The target is a ribbon-helix-helix protein of the CopG family, from unclassified Euryarchaeota.

Target sequence: MKNLQVRVGEDEVGELDRLADDMKLSRSEAARTALREGMRRLRMDRALARYLNLEFTLSRAAQYARVTIHEMARVASEKGIPFFRYSLVELRRDRERAEAWLKG

Starting minibinder sequence: GEEEDEEEEERREKIEELEEQLRQLRQLLASAEAAGDPSDRPLIANVKASIRVARRMLRALMA

Structure prediction before any mutation:
Amino acid sequence: MKNLQVRVGEDEVGELDRLADDMKLSRSEAARTALREGMRRLRMDRALARYLNLEFTLSRAAQYARVTIHEMARVASEKGIPFFRYSLVELRRDRERAEAWLKG
Amino acid sequence: GEEEDEEEEERREKIEELEEQLRQLRQLLASAEAAGDPSDRPLIANVKASIRVARRMLRALMA
């Protein structure tokens, strides 16, 4: 376990302490919990952005977010992101090229 | 000619990739439907829609 030192505002420390009390955790335990959840959210947000931009496959996005492919697919679906992002423009272009080949 | 051969090979590779993606989508659909989890309703809808798109694209490429 390594020490991590960060500067946070007094309001943030106060909120952390109130959450720790409510959850019956030490300040340190509450902070570690918040950090894990924050990183999980950041990884998912980044994975979704790269999946949407066609930089990642669904499998790569799941790996980056450290979730199963099923969970990644569920999250993408909840956000309305289609799994198959082959645009109609790209499909029409490919079909037109094939038809041009047949005509000679 | 070489241009026609390269385009045909590119088309065949797209067909193979699309068939693989379709297999993966069908497996995901079967798994989600078997689980019966209501939280998977958007996932099932997305998979079904994606399968329809993939099949339409396959027909277009194979026509």

Nothing here was measured: the structures and effects on binding are a prediction model's presumably sensible guesses.

## Candidate 1: L18F+L28V+L43G

With L18F+L28V+L43G, predicted affinity fell below that of the starting design, which remained the reference. In the binder's first helix, L18 had rested against target F84, and L28 had grazed target H70, A73 and F83. In its second helix, L43 had nestled among target H70, A73, R74 and F83. The candidate could not be placed reliably, so its new contacts were unknown. Glycine removes a side chain and tends to loosen a helix, making L43G the natural suspect, though it was not isolated.

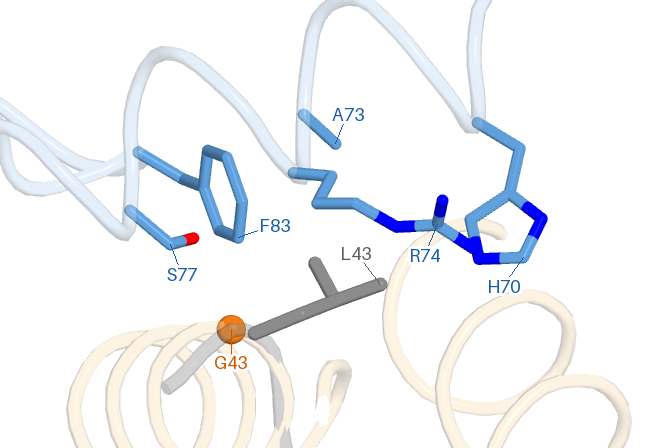
Binder swap L43G, laid onto the reference pose, with the old residue gray, the new one orange, and target H70, A73, R74, S77 and F83 blue. Throughout, dashed lines are the polar contacts of just the one model drawn; the text follows the consensus of the predictions, so the two can differ.

## Candidate 2: E7T+A45P

E7T+A45P left predicted affinity about the same and was not kept. In the first helix, binder T7 still lay against target W101 but lacked the glutamate's hydrogen bond to it. Position 45, in the second helix, made no lasting contact either way. Elsewhere, binder L28 met target H70 and binder S39 hydrogen-bonded to target R74, perhaps offsetting the loss.

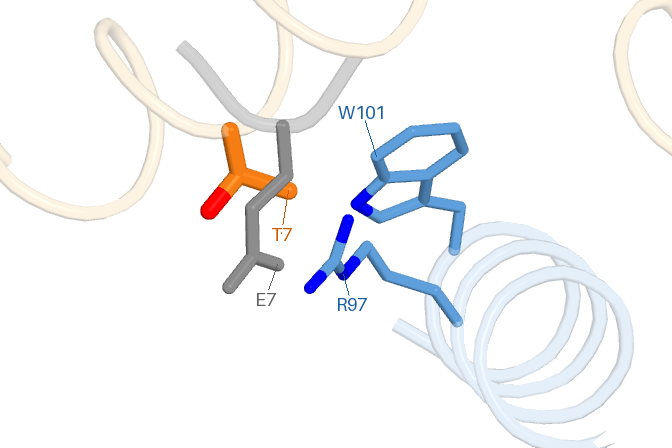
Binder swap E7T beside target R97 and W101.

## Candidate 3: E2I

Predicted affinity hardly moved with E2I, and the reference stood. At this spot near the binder's N-terminus, neither glutamate nor isoleucine engaged the target consistently.

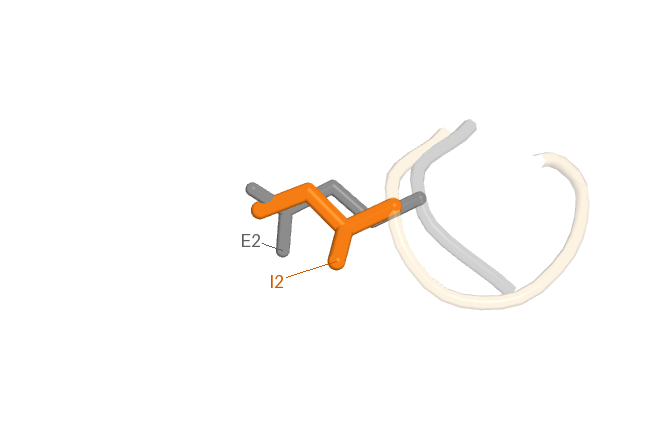
Binder swap E2I, with the old binder overlaid on the new pose and no target residue near enough to draw.

## Candidate 4: E7D+R26Y+S39D

The combination E7D+R26Y+S39D made no clear difference to predicted affinity and was dropped. The shorter binder D7 only brushed target W101, again suggesting that the hydrogen bond there was dispensable. Binder position 26, in the first helix, stayed out of the interface, while loop position 39 skimmed target R74 and E78 both before and after.

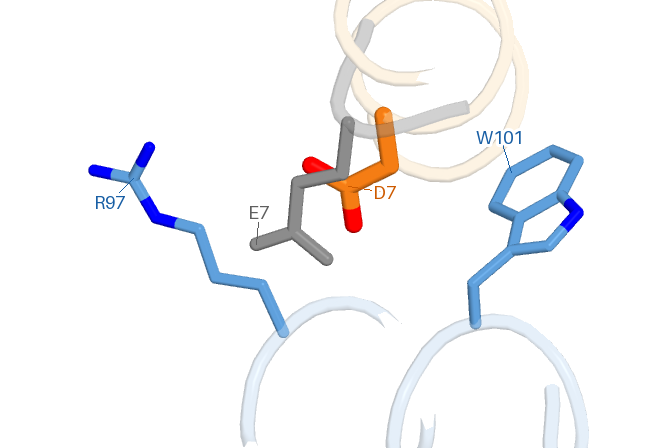
Binder swap E7D with target R97 and W101.

## Candidate 5: E8K+R11I+L43R

Predicted affinity fell with E8K+R11I+L43R, so the reference was retained. No dependable binding geometry emerged. Binder E8 and R11, in the first helix, had made no stable target contacts, which casts suspicion on position 43. An arginine there would bring a long, charged side chain into a partly nonpolar patch, next to the positive charge of target R74.

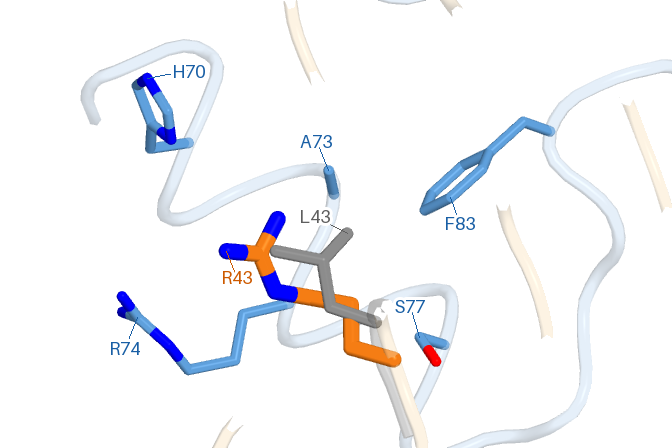
Binder swap L43R among target H70, A73, R74, S77 and F83.

## Candidate 6: L43Q

On its own, L43Q lowered predicted affinity and was rejected. The binder's placement again became uncertain, this time from a single swap. Glutamine is near leucine in size but ends in a polar amide, so the patch around target A73 and F83 probably needed leucine's hydrophobic character as well as its bulk.

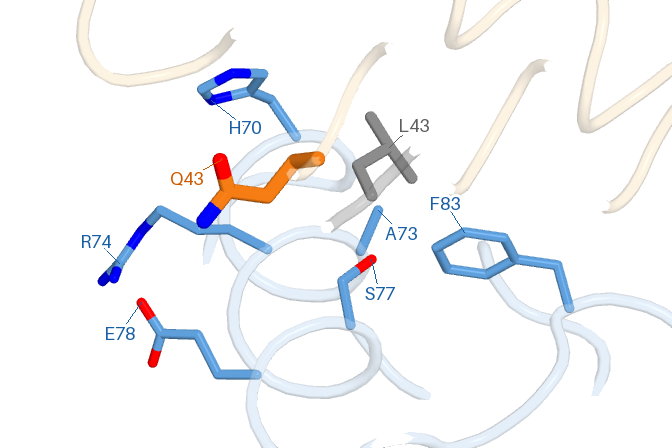
Binder swap L43Q with target H70, A73, R74, S77, E78 and F83.

## Candidate 7: E3G

E3G was essentially neutral for predicted affinity and was not carried forward. This position, at the start of the binder's first helix, had no persistent target contact to lose, and glycine added none.

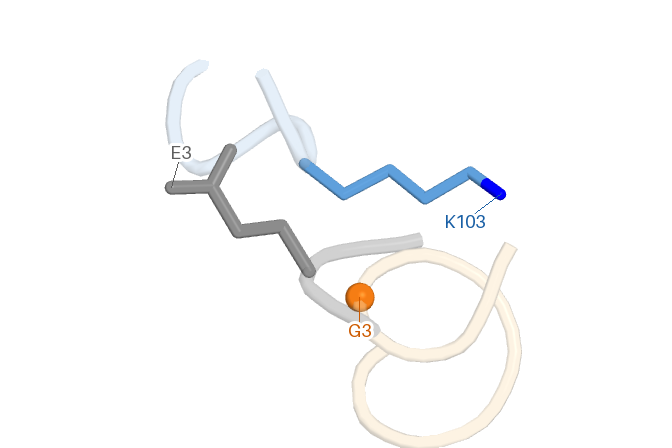
Binder swap E3G near target K103, with the old binder overlaid on the new pose.

## Candidate 8: L18F+D37A+L61K

Predicted affinity held level with L18F+D37A+L61K, leaving the reference in place. Binder F18 kept the contact with target F84 and also reached target Y86, to which binder K61, late in the second helix, formed a hydrogen bond. In the binder's loop, A37 gave up a glancing contact with target R74. The added contacts brought no evident net benefit, but L18F was tolerated here, making it a less likely culprit in candidate 1.

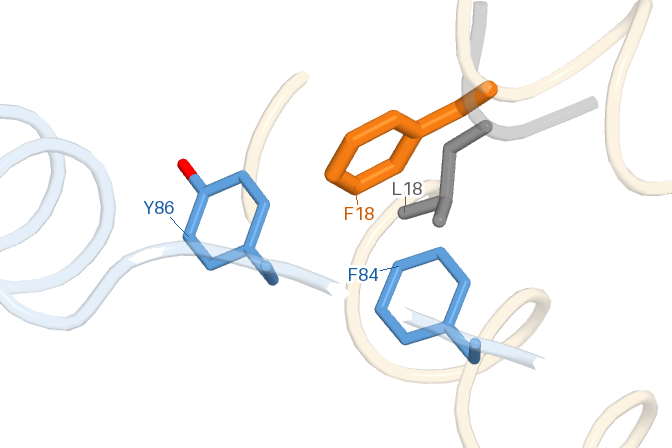
Binder swap L18F beside target F84 and Y86.

## Candidate 9: Q21N

Q21N produced no real change in predicted affinity and was set aside. Shortening this first-helix side chain took it off target F84, and binder L25 lost touch with target F83, while binder A60 met target R95. Either these changes balanced out or none counted for much.

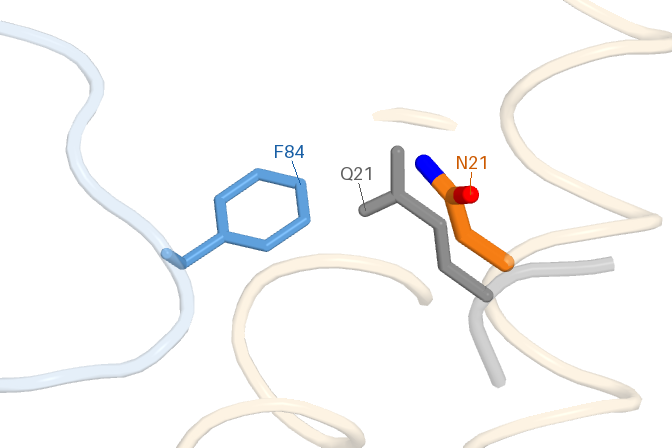
Binder swap Q21N with target F84.

## Candidate 10: E19R+R26Y

After E19R+R26Y, predicted affinity was much as before, and neither swap was kept. Both first-helix positions remained outside the interface. Binder L61 gained contact with target W101 and binder S50 stopped leaning on target F83, distant changes that the swapped residues' own contacts did not explain.

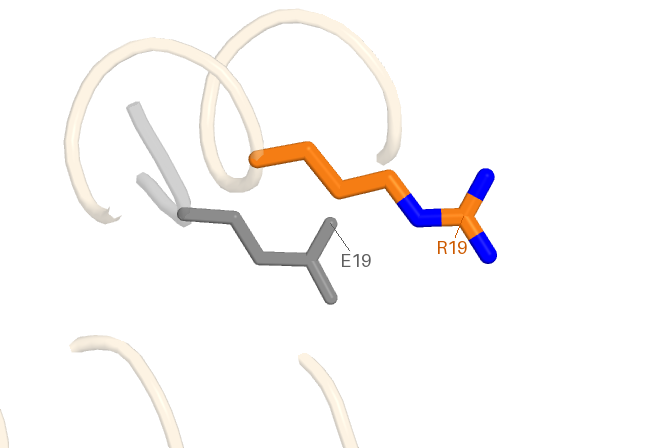
Binder swap E19R, with no target residue close enough to show.

## Candidate 11: S39D

Tried alone, S39D left predicted affinity flat, and the starting design was still the reference. Like serine, aspartate in the binder's loop only grazed target R74 and E78, and it formed no salt bridge with the arginine despite the opposite charge.

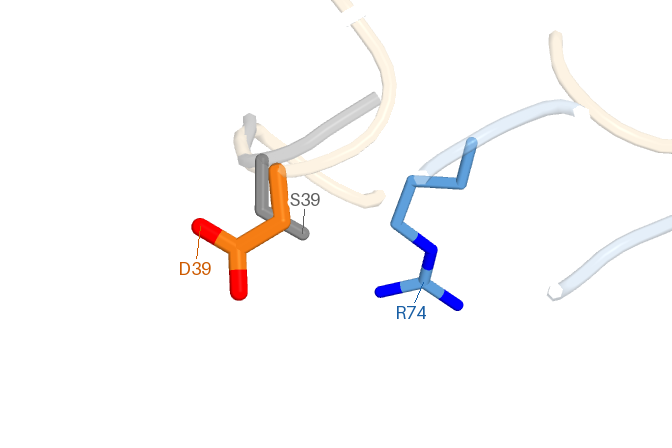
Binder swap S39D near target R74, with the old binder overlaid on the new pose.

## Candidate 12: P42A

Predicted affinity rose with P42A, and this candidate became the reference. Near the start of the binder's second helix, proline had touched target S77, whereas alanine sat against both S77 and E78. Replacing the rigid ring with a methyl group may have let this end of the helix settle more comfortably against the target's helix.

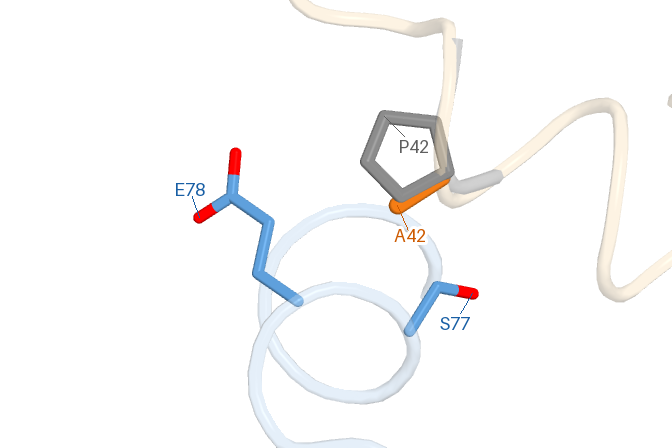
Binder swap P42A beside target S77 and E78, with the old binder overlaid on the new pose.

## Candidate 13: E17T+S39R

Adding E17T+S39R raised predicted affinity, and both swaps joined P42A in the reference. Binder position 17, in the first helix, had no regular target partner before or after. In the loop, binder R39 lay along target R74, putting like charges close together, while binder D37 gained a salt bridge to that same residue. Arginines can stack when nearby carboxylates temper their repulsion, which may have happened here, although the two swaps were never separated.

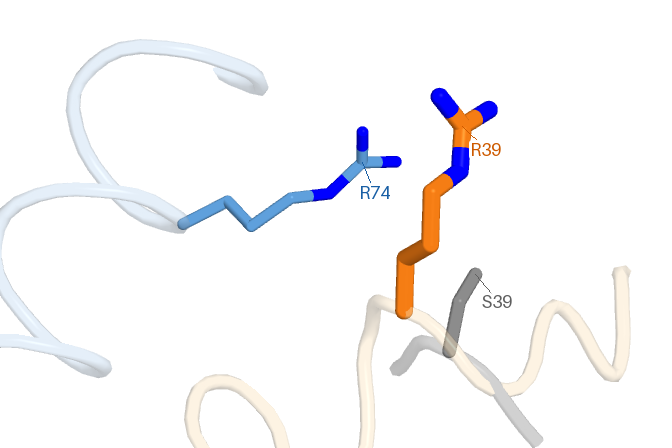
Binder swap S39R with target R74, the old binder superimposed on the new pose.

## Candidate 14: E10Q+K14R+L43S

With E10Q+K14R+L43S, predicted affinity fell sharply, and the candidate was discarded. In the reference's first helix, E10 no longer had a stable partner and K14 merely brushed target E90; neither replacement engaged the target. Binder S43 retained only target A73, losing H70, R74 and F83.

The pose shifted, breaking the hydrogen bond from binder D40 to target H70 and parting binder Q21 and A42 from target F84 and S77, respectively. New contacts, including a hydrogen bond from binder S31 to target H70, did not compensate. Given L43Q, the small, polar serine was the likeliest cause, though the other swaps may have contributed.

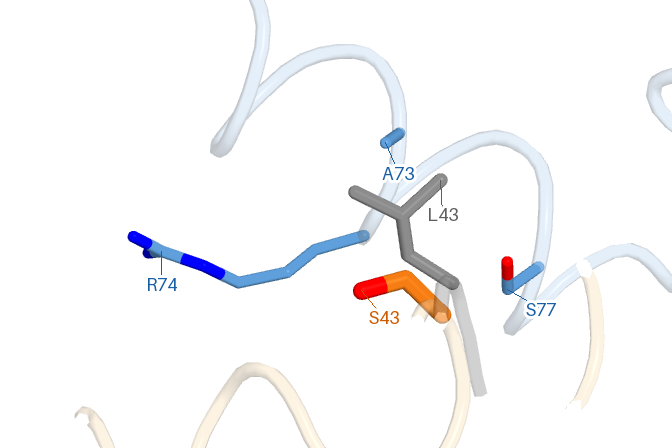
Binder swap L43S with target A73, R74 and S77, the old binder superimposed on the new pose.

## Candidate 15: K14A+L25W+V47A

K14A+L25W+V47A brought a rise in predicted affinity and was carried into the reference. In the first helix, binder W25 lay against target F83 and F84, as leucine had, but offered a broader, aromatic face. In the second, binder A47 kept valine's contact with target F83. Binder A14 just reached target L91, where lysine had grazed E90.

The binder also moved: its Q24 hydrogen-bonded to target S59 and its L28 settled against target I69 and H70, while its Q21 left target F84 and its L43 left target F83. The smaller residue at 47 plausibly made room for the tryptophan, but no single swap can be credited.

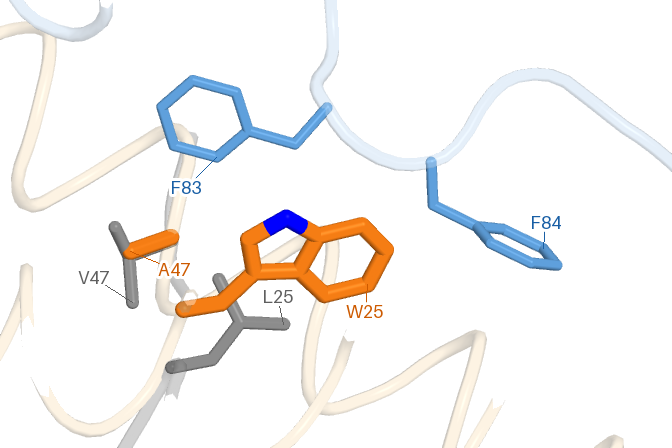
Binder swaps L25W+V47A beside target F83 and F84.

## Candidate 16: S31N+A32S

Predicted affinity stayed about where it was with S31N+A32S, so the pair was not adopted. Both positions, late in the binder's first helix, had lightly touched target H70. Binder N31 still did, and S32 formed a hydrogen bond to it, which may only have repaid the cost of displacing water.

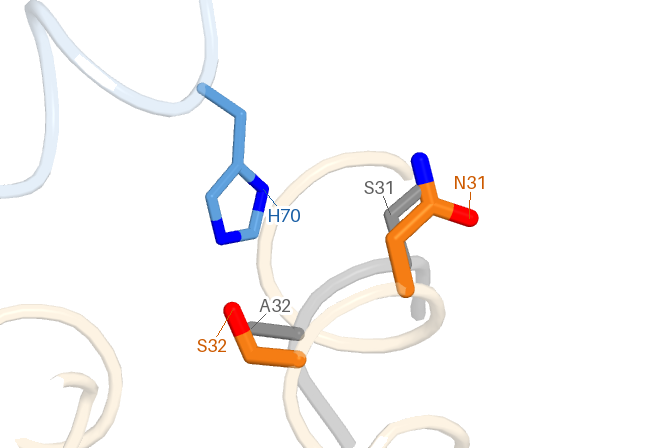
Binder swaps S31N+A32S next to target H70.

## The resulting design

The best design overall was candidate 15, carrying K14A+E17T+L25W+S39R+P42A+V47A. Its predicted affinity was far above that of the start, and its interface was modelled with confidence.

Final sequence: GEEEDEEEEERREAIETLEEQLRQWRQLLASAEAAGDPRDRALIANAKASIRVARRMLRALMA

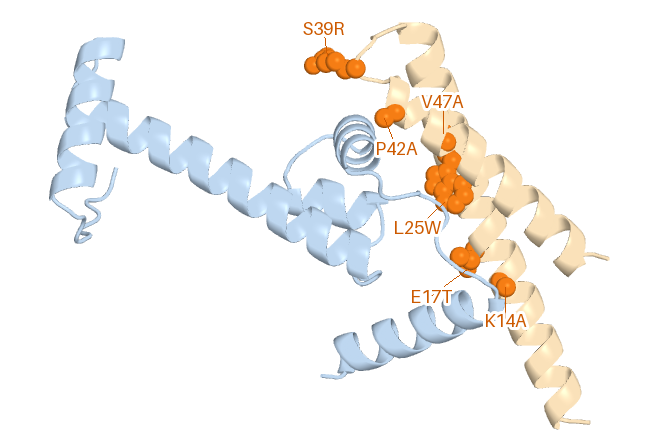
The whole final complex, with the target pale blue, the binder pale orange and side chains that differ from the start as orange spheres.

## What the target wants

The predictions favored hydrophobic cover over two neighboring parts of the target. On the helical patch, binder L43 met target H70, A73 and R74, with binder L28 alongside. Around target loop residues F83 and F84 lay binder L18, W25, A47, V53, A54 and M57, with a large aromatic at 25 and a small residue at 47 favored as part of one set of swaps. Alanine was preferred to proline at binder position 42.

Polar side chains framed this core. Binder N46 and S50 hydrogen-bonded to the target loop's backbone, and N46 also to target S77, though neither was varied. Acidic binder D37 and D40 formed salt bridges with target R74, and in that setting an arginine at 39 was accommodated.

Above all, the predictions argued against replacing binder L43 with glycine or a polar or charged residue. They gave little reward for changing the binder's N-terminal end, or for simply adding a hydrogen bond to target Y86 or H70.